Engineer: This site on replication protein RepA from Euryarchaeota presents a helix rich in aliphatic and aromatic side chains, with acidic residues in a loop beside it. A minibinder has to cover that greasy surface while accommodating the charge at its edge.

The target is: MYQMWLYMEGVRLTPVRRAPSKHRKIKDIDEKDIRISLIGAVISKKDFEFILDDGTGQINVICEEDVDFKEGDLVRVVGRLFTDVVQAEIVKKVEDMDMDLYNSVYELIKEYF

The starting binder is: QKNFNLTDEQREEVYKQAMKIMELFPSDNYAEEVQEIVEDEEVSEEEKEKAVKDYKEYLRKMGIIFEKLLDKIAERMQ

Folding the sequences together gives this model.
Amino acid sequence: MYQMWLYMEGVRLTPVRRAPSKHRKIKDIDEKDIRISLIGAVISKKDFEFILDDGTGQINVICEEDVDFKEGDLVRVVGRLFTDVVQAEIVKKVEDMDMDLYNSVYELIKEYF
Amino acid sequence: QKNFNLTDEQREEVYKQAMKIMELFPSDNYAEEVQEIVEDEEVSEEEKEKAVKDYKEYLRKMGIIFEKLLDKIAERMQ
Repeated sequence: MYQMWLYMEGVRLTPVRRAPSKHRKIKDIDEKDIRISLIGAVISKKDFEFILDDGTGQINVICEEDVDFKEGDLVRVVGRLFTDVVQAEIVKKVEDMDMDLYNSVYELIKEYF
Repeated sequence: QKNFNLTDEQREEVYKQAMKIMELFPSDNYAEEVQEIVEDEEVSEEEKEKAVKDYKEYLRKMGIIFEKLLDKIAERMQ
């Protein structure tokens, strides 16, 4: 009945599982991105969402769980991109990160990919 | 490749710092996704070959990036 529907949908959803998330700064987000990875500061936290600021822009993040971090914390977000919102799959507090090294690797990845 | 005068302890520290940075770039299930493609009977042989080829190229590029990161950290210790 709706089996044809589900089969076609299943086939179309396979591409997401074939590639890792893209490492982005907010200014570099591509509208065709599916899964992205961001690192930035939490600047407006409410129950299950917050605004992430990575110094190049701001984006809204929606979480599935209430998380143990607060405004001002540096976090890594991995999730699916929907227009101007990231639906988080992983949100982790980042401590003692060397931002210069991170930025260097970020630029190298852009060069090679 | 640069040659740095590092103690064994310093070399271990360089590696630890590099790994900490690389953990921030998601690649944790790419190998798993490729394996799922290779084992899927519904995926054509051509698509399987492409997935493996793309993954090998990814690993090659990430290896180059990792080596450059190691060199950068080691240089800062000098």

How do they fit together?

Analyst: The structures here are computed models, and every effect on binding is predicted from them, with nothing measured. The binder's third helix lies along target L101, V105, L108, I109 and Y112. Its first helix and the following loop cover part of the same surface and reach target H23 and I39. Each design is compared with the parent, meaning the best one so far.

Engineer: Binder K61 lies against target Y112 and F113 and hydrogen-bonds to the Y112 backbone, while binder I64 also touches Y112. Say whether K61F with I64G raises predicted binding.

Analyst: It doesn't; it lowers it sharply. F61 meets target I109 and Y112 but loses the hydrogen bond, and G64 makes no lasting contact. Glycine may also loosen the helix, though the two effects can't be separated here.

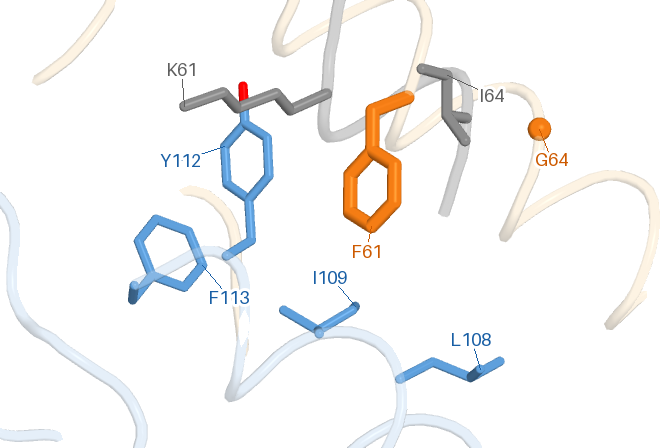
K61F and I64G near target L108, I109, Y112 and F113, with old side chains gray, new ones orange and target residues blue. These views use one predicted model apiece and draw its polar contacts as dashes; the text goes by what most predictions agree on, which may be fewer bonds.

Engineer: Binder K20, in the first helix, hydrogen-bonds to the backbone of target E95 and D96. Binder E32, in the second, has no stable contact. Tell me if K20G with E32Q compromises binding.

Analyst: It doesn't; the pair is predicted to strengthen it. Neither new residue holds on to the target, and binder I21 loses target Y102, so the contacts don't explain the gain. Both mutations carry forward in the new parent.

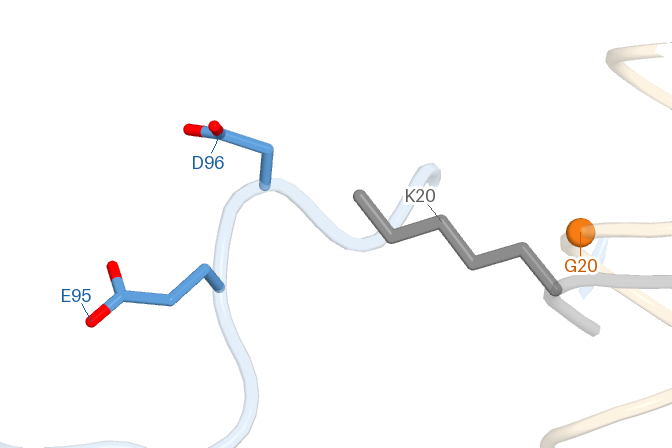
K20G beside target E95 and D96.

Engineer: In the binder's first helix, G20 has no regular partner, and L24 rests against target I39, M97 and Y102. Where does the design with G20K and L24P land relative to the parent?

Analyst: Below it in predicted binding. The binder shifts, K20 bonds to the backbone of target E95, and P24 meets target H23, I39 and R76. Proline may distort the helix, but restoring the lysine could also contribute.

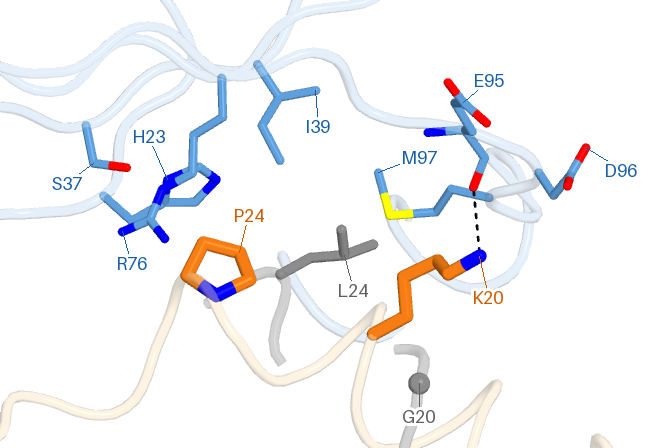
L24P and G20K with target H23, I39, R76, E95 and M97.

Engineer: Binder E42, in a loop, forms a salt bridge with target R12. Is binding enhanced by E42D?

Analyst: No, it is essentially unaltered in the prediction, and the parent stays. The shorter aspartate loses the bridge, which suggests that this pairing adds little.

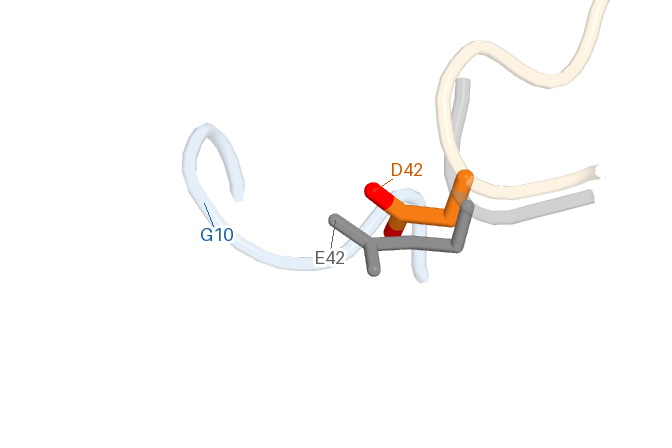
E42D near target G10, with the old binder laid onto the new pose.

Engineer: Binder M62, in the third helix, touches target F113. Say whether M62N raises binding.

Analyst: It doesn't; predicted binding falls. N62 still touches F113, and binder I65 now reaches it too. A polar amide is probably a poorer partner for that ring than methionine, since it costs more to take out of water.

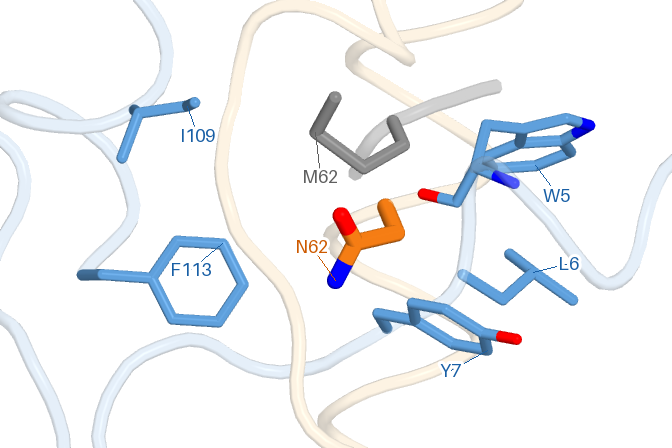
M62N with target W5, L6, Y7, I109 and F113.

Engineer: Binder E33, in the second helix, touches target P20. Binder I65, in the third, sits among target L108, I109 and Y112. Tell me if E33R with I65T compromises binding.

Analyst: Yes, modelled binding is badly compromised. The pose moves, R33 has no consistent contact, and T65 meets target V105 and L108. Putting a hydroxyl into this hydrophobic patch is a plausible cost, although neither mutation is isolated.

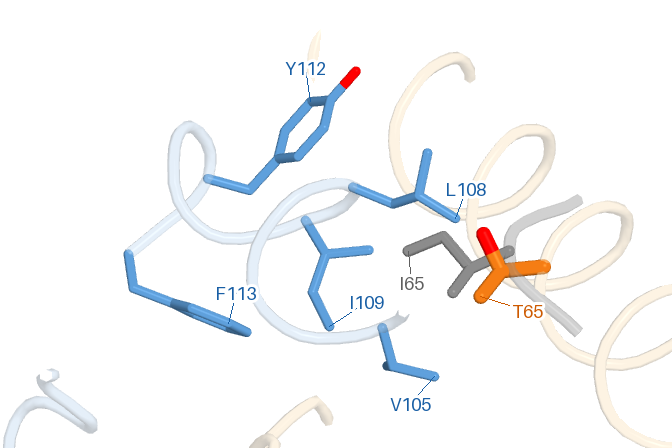
I65T among target V105, L108, I109, Y112 and F113.

Engineer: Binder F25 reaches from its loop to target H23, Y102, V105, Y106 and I109. Where does F25L land relative to the parent?

Analyst: Below it, by the prediction. Leucine keeps only target H23 and I109. It is still hydrophobic, but apparently too small to span the surface that the flat ring covers.

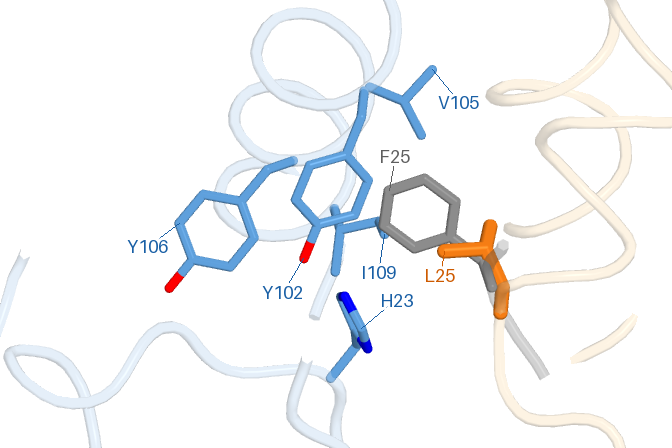
F25L with target H23, Y102, V105, Y106 and I109.

Engineer: Near the end of the third helix, binder R76 makes a salt bridge with target D98 and leans on target L101. Is binding enhanced by R76A?

Analyst: No, it is predicted to be greatly diminished. Alanine loses both interactions and the binder moves. Arginine probably anchors this end, offering charge to the aspartate and a hydrocarbon stem to the leucine.

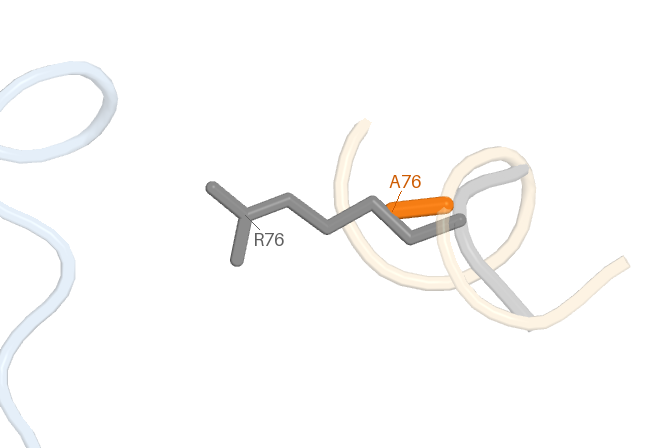
R76A, with the old binder overlaid on the new pose and no target residue close enough to draw.

Engineer: Back to binder I65, nestled against target L108, I109 and Y112. Say whether I65L raises binding.

Analyst: It doesn't; computed binding drops steeply. L65 trades target Y112 for F113, and in the shifted pose binder I21 and M22 lose target V105. Leucine is as large and about as greasy as isoleucine, so the position of the branch seems to matter.

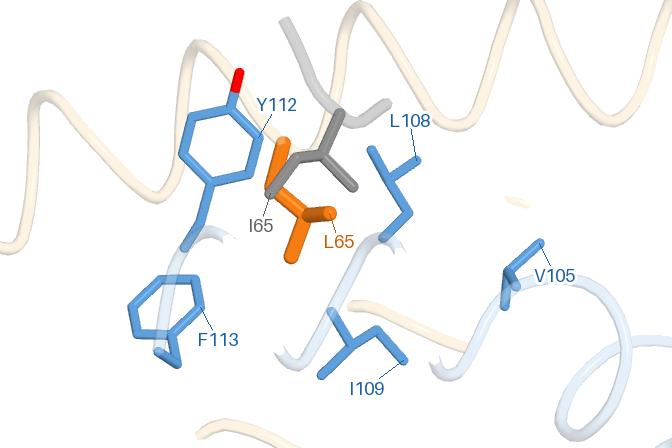
I65L among target V105, L108, I109, Y112 and F113.

Engineer: R76E reverses the charge of the binder arginine that meets target D98 and L101. Tell me if it compromises binding.

Analyst: Yes, severely, in the model. Glutamate puts a negative charge near target D98, the L101 contact goes, and the pose changes. Repulsion probably contributes, but alanine also fares badly, so losing arginine may be enough.

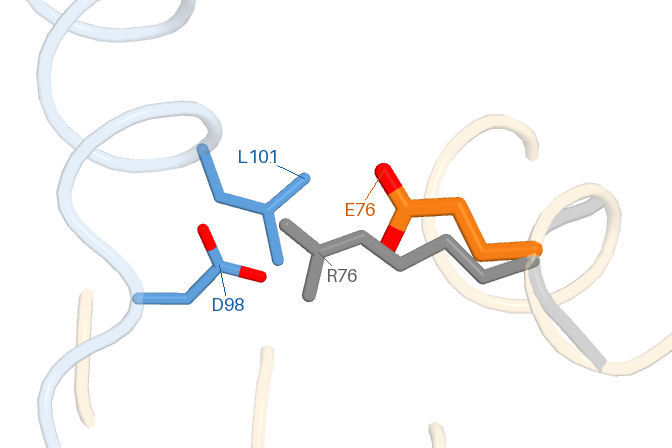
R76E near target D98 and L101, with the old binder overlaid on the new pose.

Engineer: E42I puts a hydrophobic residue where the binder's loop pairs with target R12. Where does it land relative to the parent?

Analyst: On par in predicted binding. Isoleucine finds no lasting partner, again suggesting that the salt bridge is dispensable. The parent is kept.

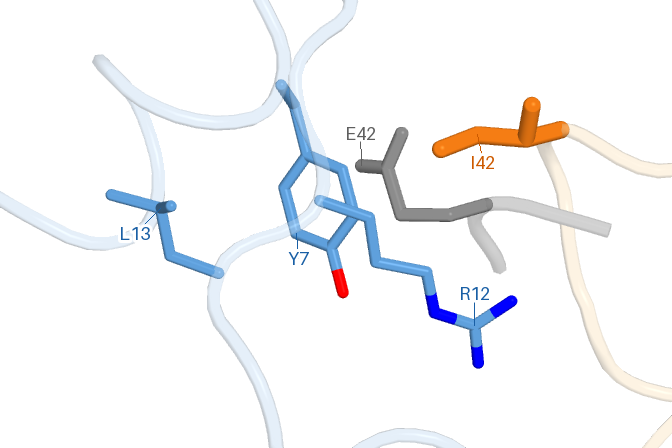
E42I near target Y7, R12 and L13.

Engineer: Binder loop residue D28 grazes target S21, and binder E33 touches target P20. Is binding enhanced by D28S with E33R?

Analyst: No, predicted binding is diminished. The binder repositions, with S28 brushing target E9 and R33 against P20. These contacts offer no clear explanation, and either mutation could be responsible.

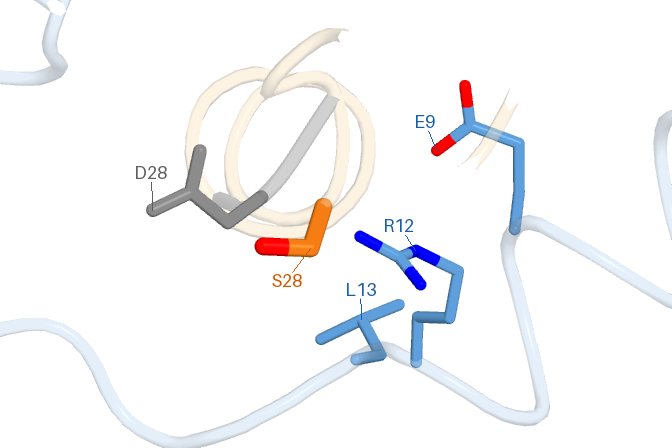
D28S near target E9, R12 and L13, with the old binder overlaid on the new pose.

Engineer: D28H changes that same light contact with target S21. It comes with K68M in the third helix, where the lysine lies along target L108 and Y112. Say whether the pair raises binding.

Analyst: It doesn't; expected binding is much lower. In an altered pose, H28 meets target P20, while M68 only skims L108 and loses Y112. Poorer coverage of the target helix may matter, but the histidine's share is unknown.

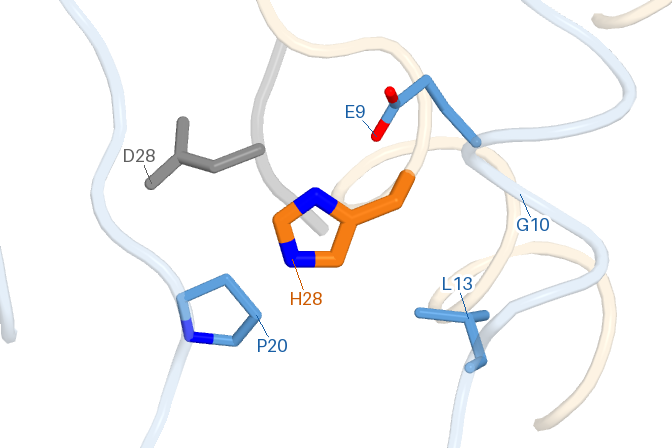
D28H near target E9, G10, L13 and P20, with the old binder overlaid on the new pose.

Engineer: E42R turns the binder's partner for target R12 positive. Tell me if that compromises binding.

Analyst: No, predicted binding is intact, though the pose shifts and R42 has no settled contact. Charge here seems to matter little, and the parent stays.

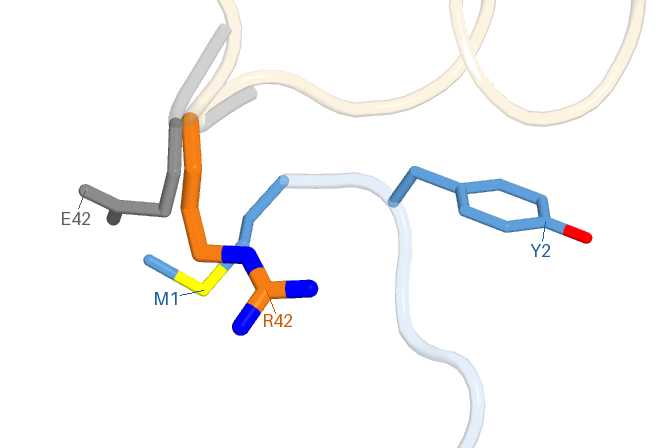
E42R near target M1 and Y2, with the old binder overlaid on the new pose.

Engineer: Now E42R, replacing the partner of target R12, comes with F25Y, which adds a hydroxyl to the ring among target H23, Y102, V105, Y106 and I109. Where does this design land?

Analyst: Below the parent in predicted binding. Y25 keeps those neighbors and adds hydrogen bonds to the backbone of target Y102 and Y106, while R42 grazes target R12 and T14. Since E42R alone is neutral, tyrosine is the likely cause. Burying its hydroxyl may cost more than the bonds repay.

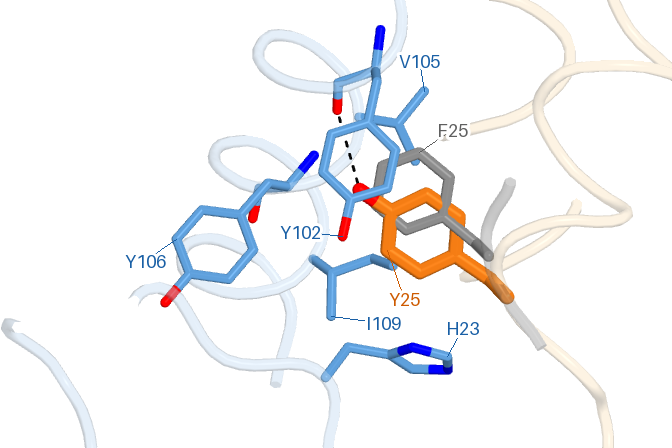
F25Y with target H23, Y102, V105, Y106 and I109.

Engineer: Binder K61 contacts target Y112 and F113 and bonds to the Y112 backbone. Is binding enhanced by K61M?

Analyst: No, it is heavily diminished in the model. Methionine still touches Y112, but loses F113 and the hydrogen bond as the binder moves. The side chains are similarly slender, which points to lysine's charged tip, also missing in the earlier design with K61F.

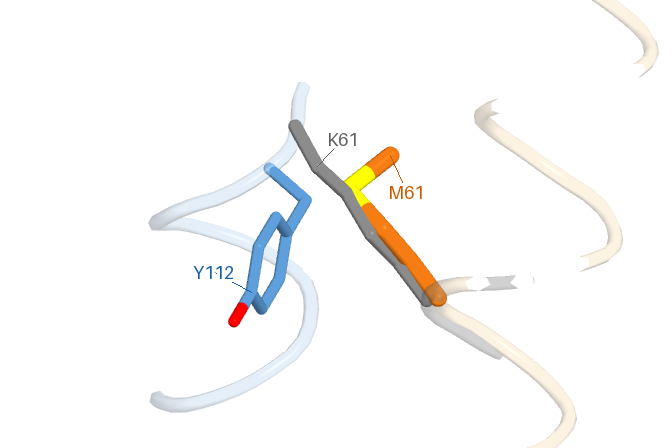
K61M beside target Y112, with the old binder overlaid on the new pose.

Engineer: Binder M22, in the first helix, rests on target V105. Say whether M22Q raises binding.

Analyst: It doesn't; predicted binding falls a long way. Glutamine makes no stable contact, the pose shifts, and binder F25 loses target H23, Y102 and V105. Methionine may help seat that ring in a way the polar amide can't.

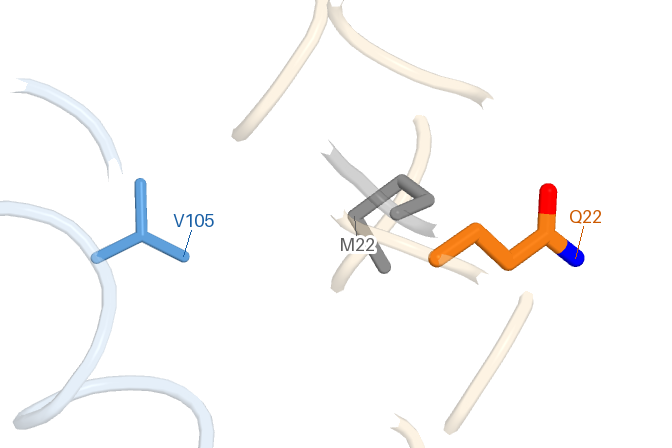
M22Q beside target V105.

Engineer: M62W puts a large aromatic ring where the binder's methionine touches target F113. Tell me if it compromises binding.

Analyst: It doesn't; it strengthens predicted binding, and the mutation is kept. W62 reaches target I109 as well as F113, and binder I65 gains F113. That I65 contact also appears with the weaker M62N, so tryptophan's broad nonpolar face is the likelier explanation.

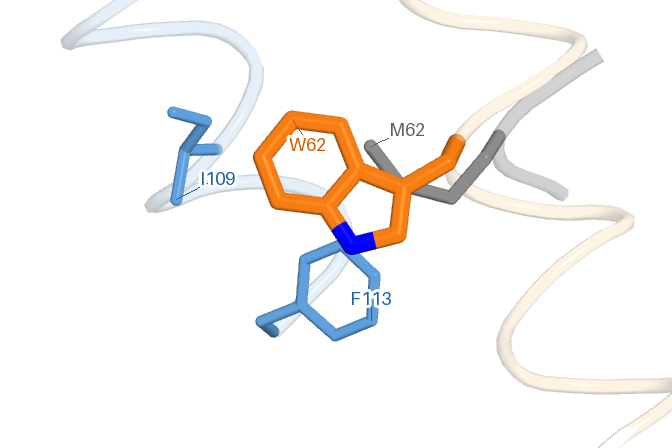
M62W with target I109 and F113, with the old binder overlaid on the new pose.

Engineer: Which design is best overall?

Analyst: The one carrying K20G, E32Q and M62W. Its predicted binding is far better than the starting binder's, and its interface is modelled with confidence.

Its sequence is: QKNFNLTDEQREEVYKQAMGIMELFPSDNYAQEVQEIVEDEEVSEEEKEKAVKDYKEYLRKWGIIFEKLLDKIAERMQ

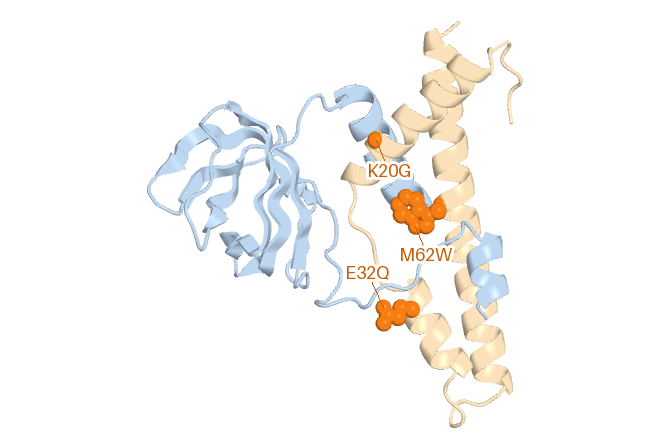
The whole final complex, with the target pale blue, the binder pale orange and side chains that differ from the start as orange spheres.

Engineer: What does this target want from a binder?

Analyst: The predictions favor closely fitted hydrophobic coverage of the target surface from L101 to F113. On the binder, that means phenylalanine at 25, methionine at 22, isoleucine at 65 and a large nonpolar side chain such as tryptophan at 62. They also favor polar anchors at either end: binder K61 for the backbone of target Y112, and binder R76 for target D98. K20G and E32Q are supported only as a pair, and binder position 42 tolerates acidic, basic and hydrophobic residues.

The predictions argue against amides at binder positions 22 and 62, leucine or an added hydroxyl at 25, and removing the positive side chain at 61 or 76. Proline at 24 and glycine at 64 are suspect, though neither appears alone. At 65, even leucine is best avoided, since the modelled interface appears to need a particular shape as well as a greasy side chain.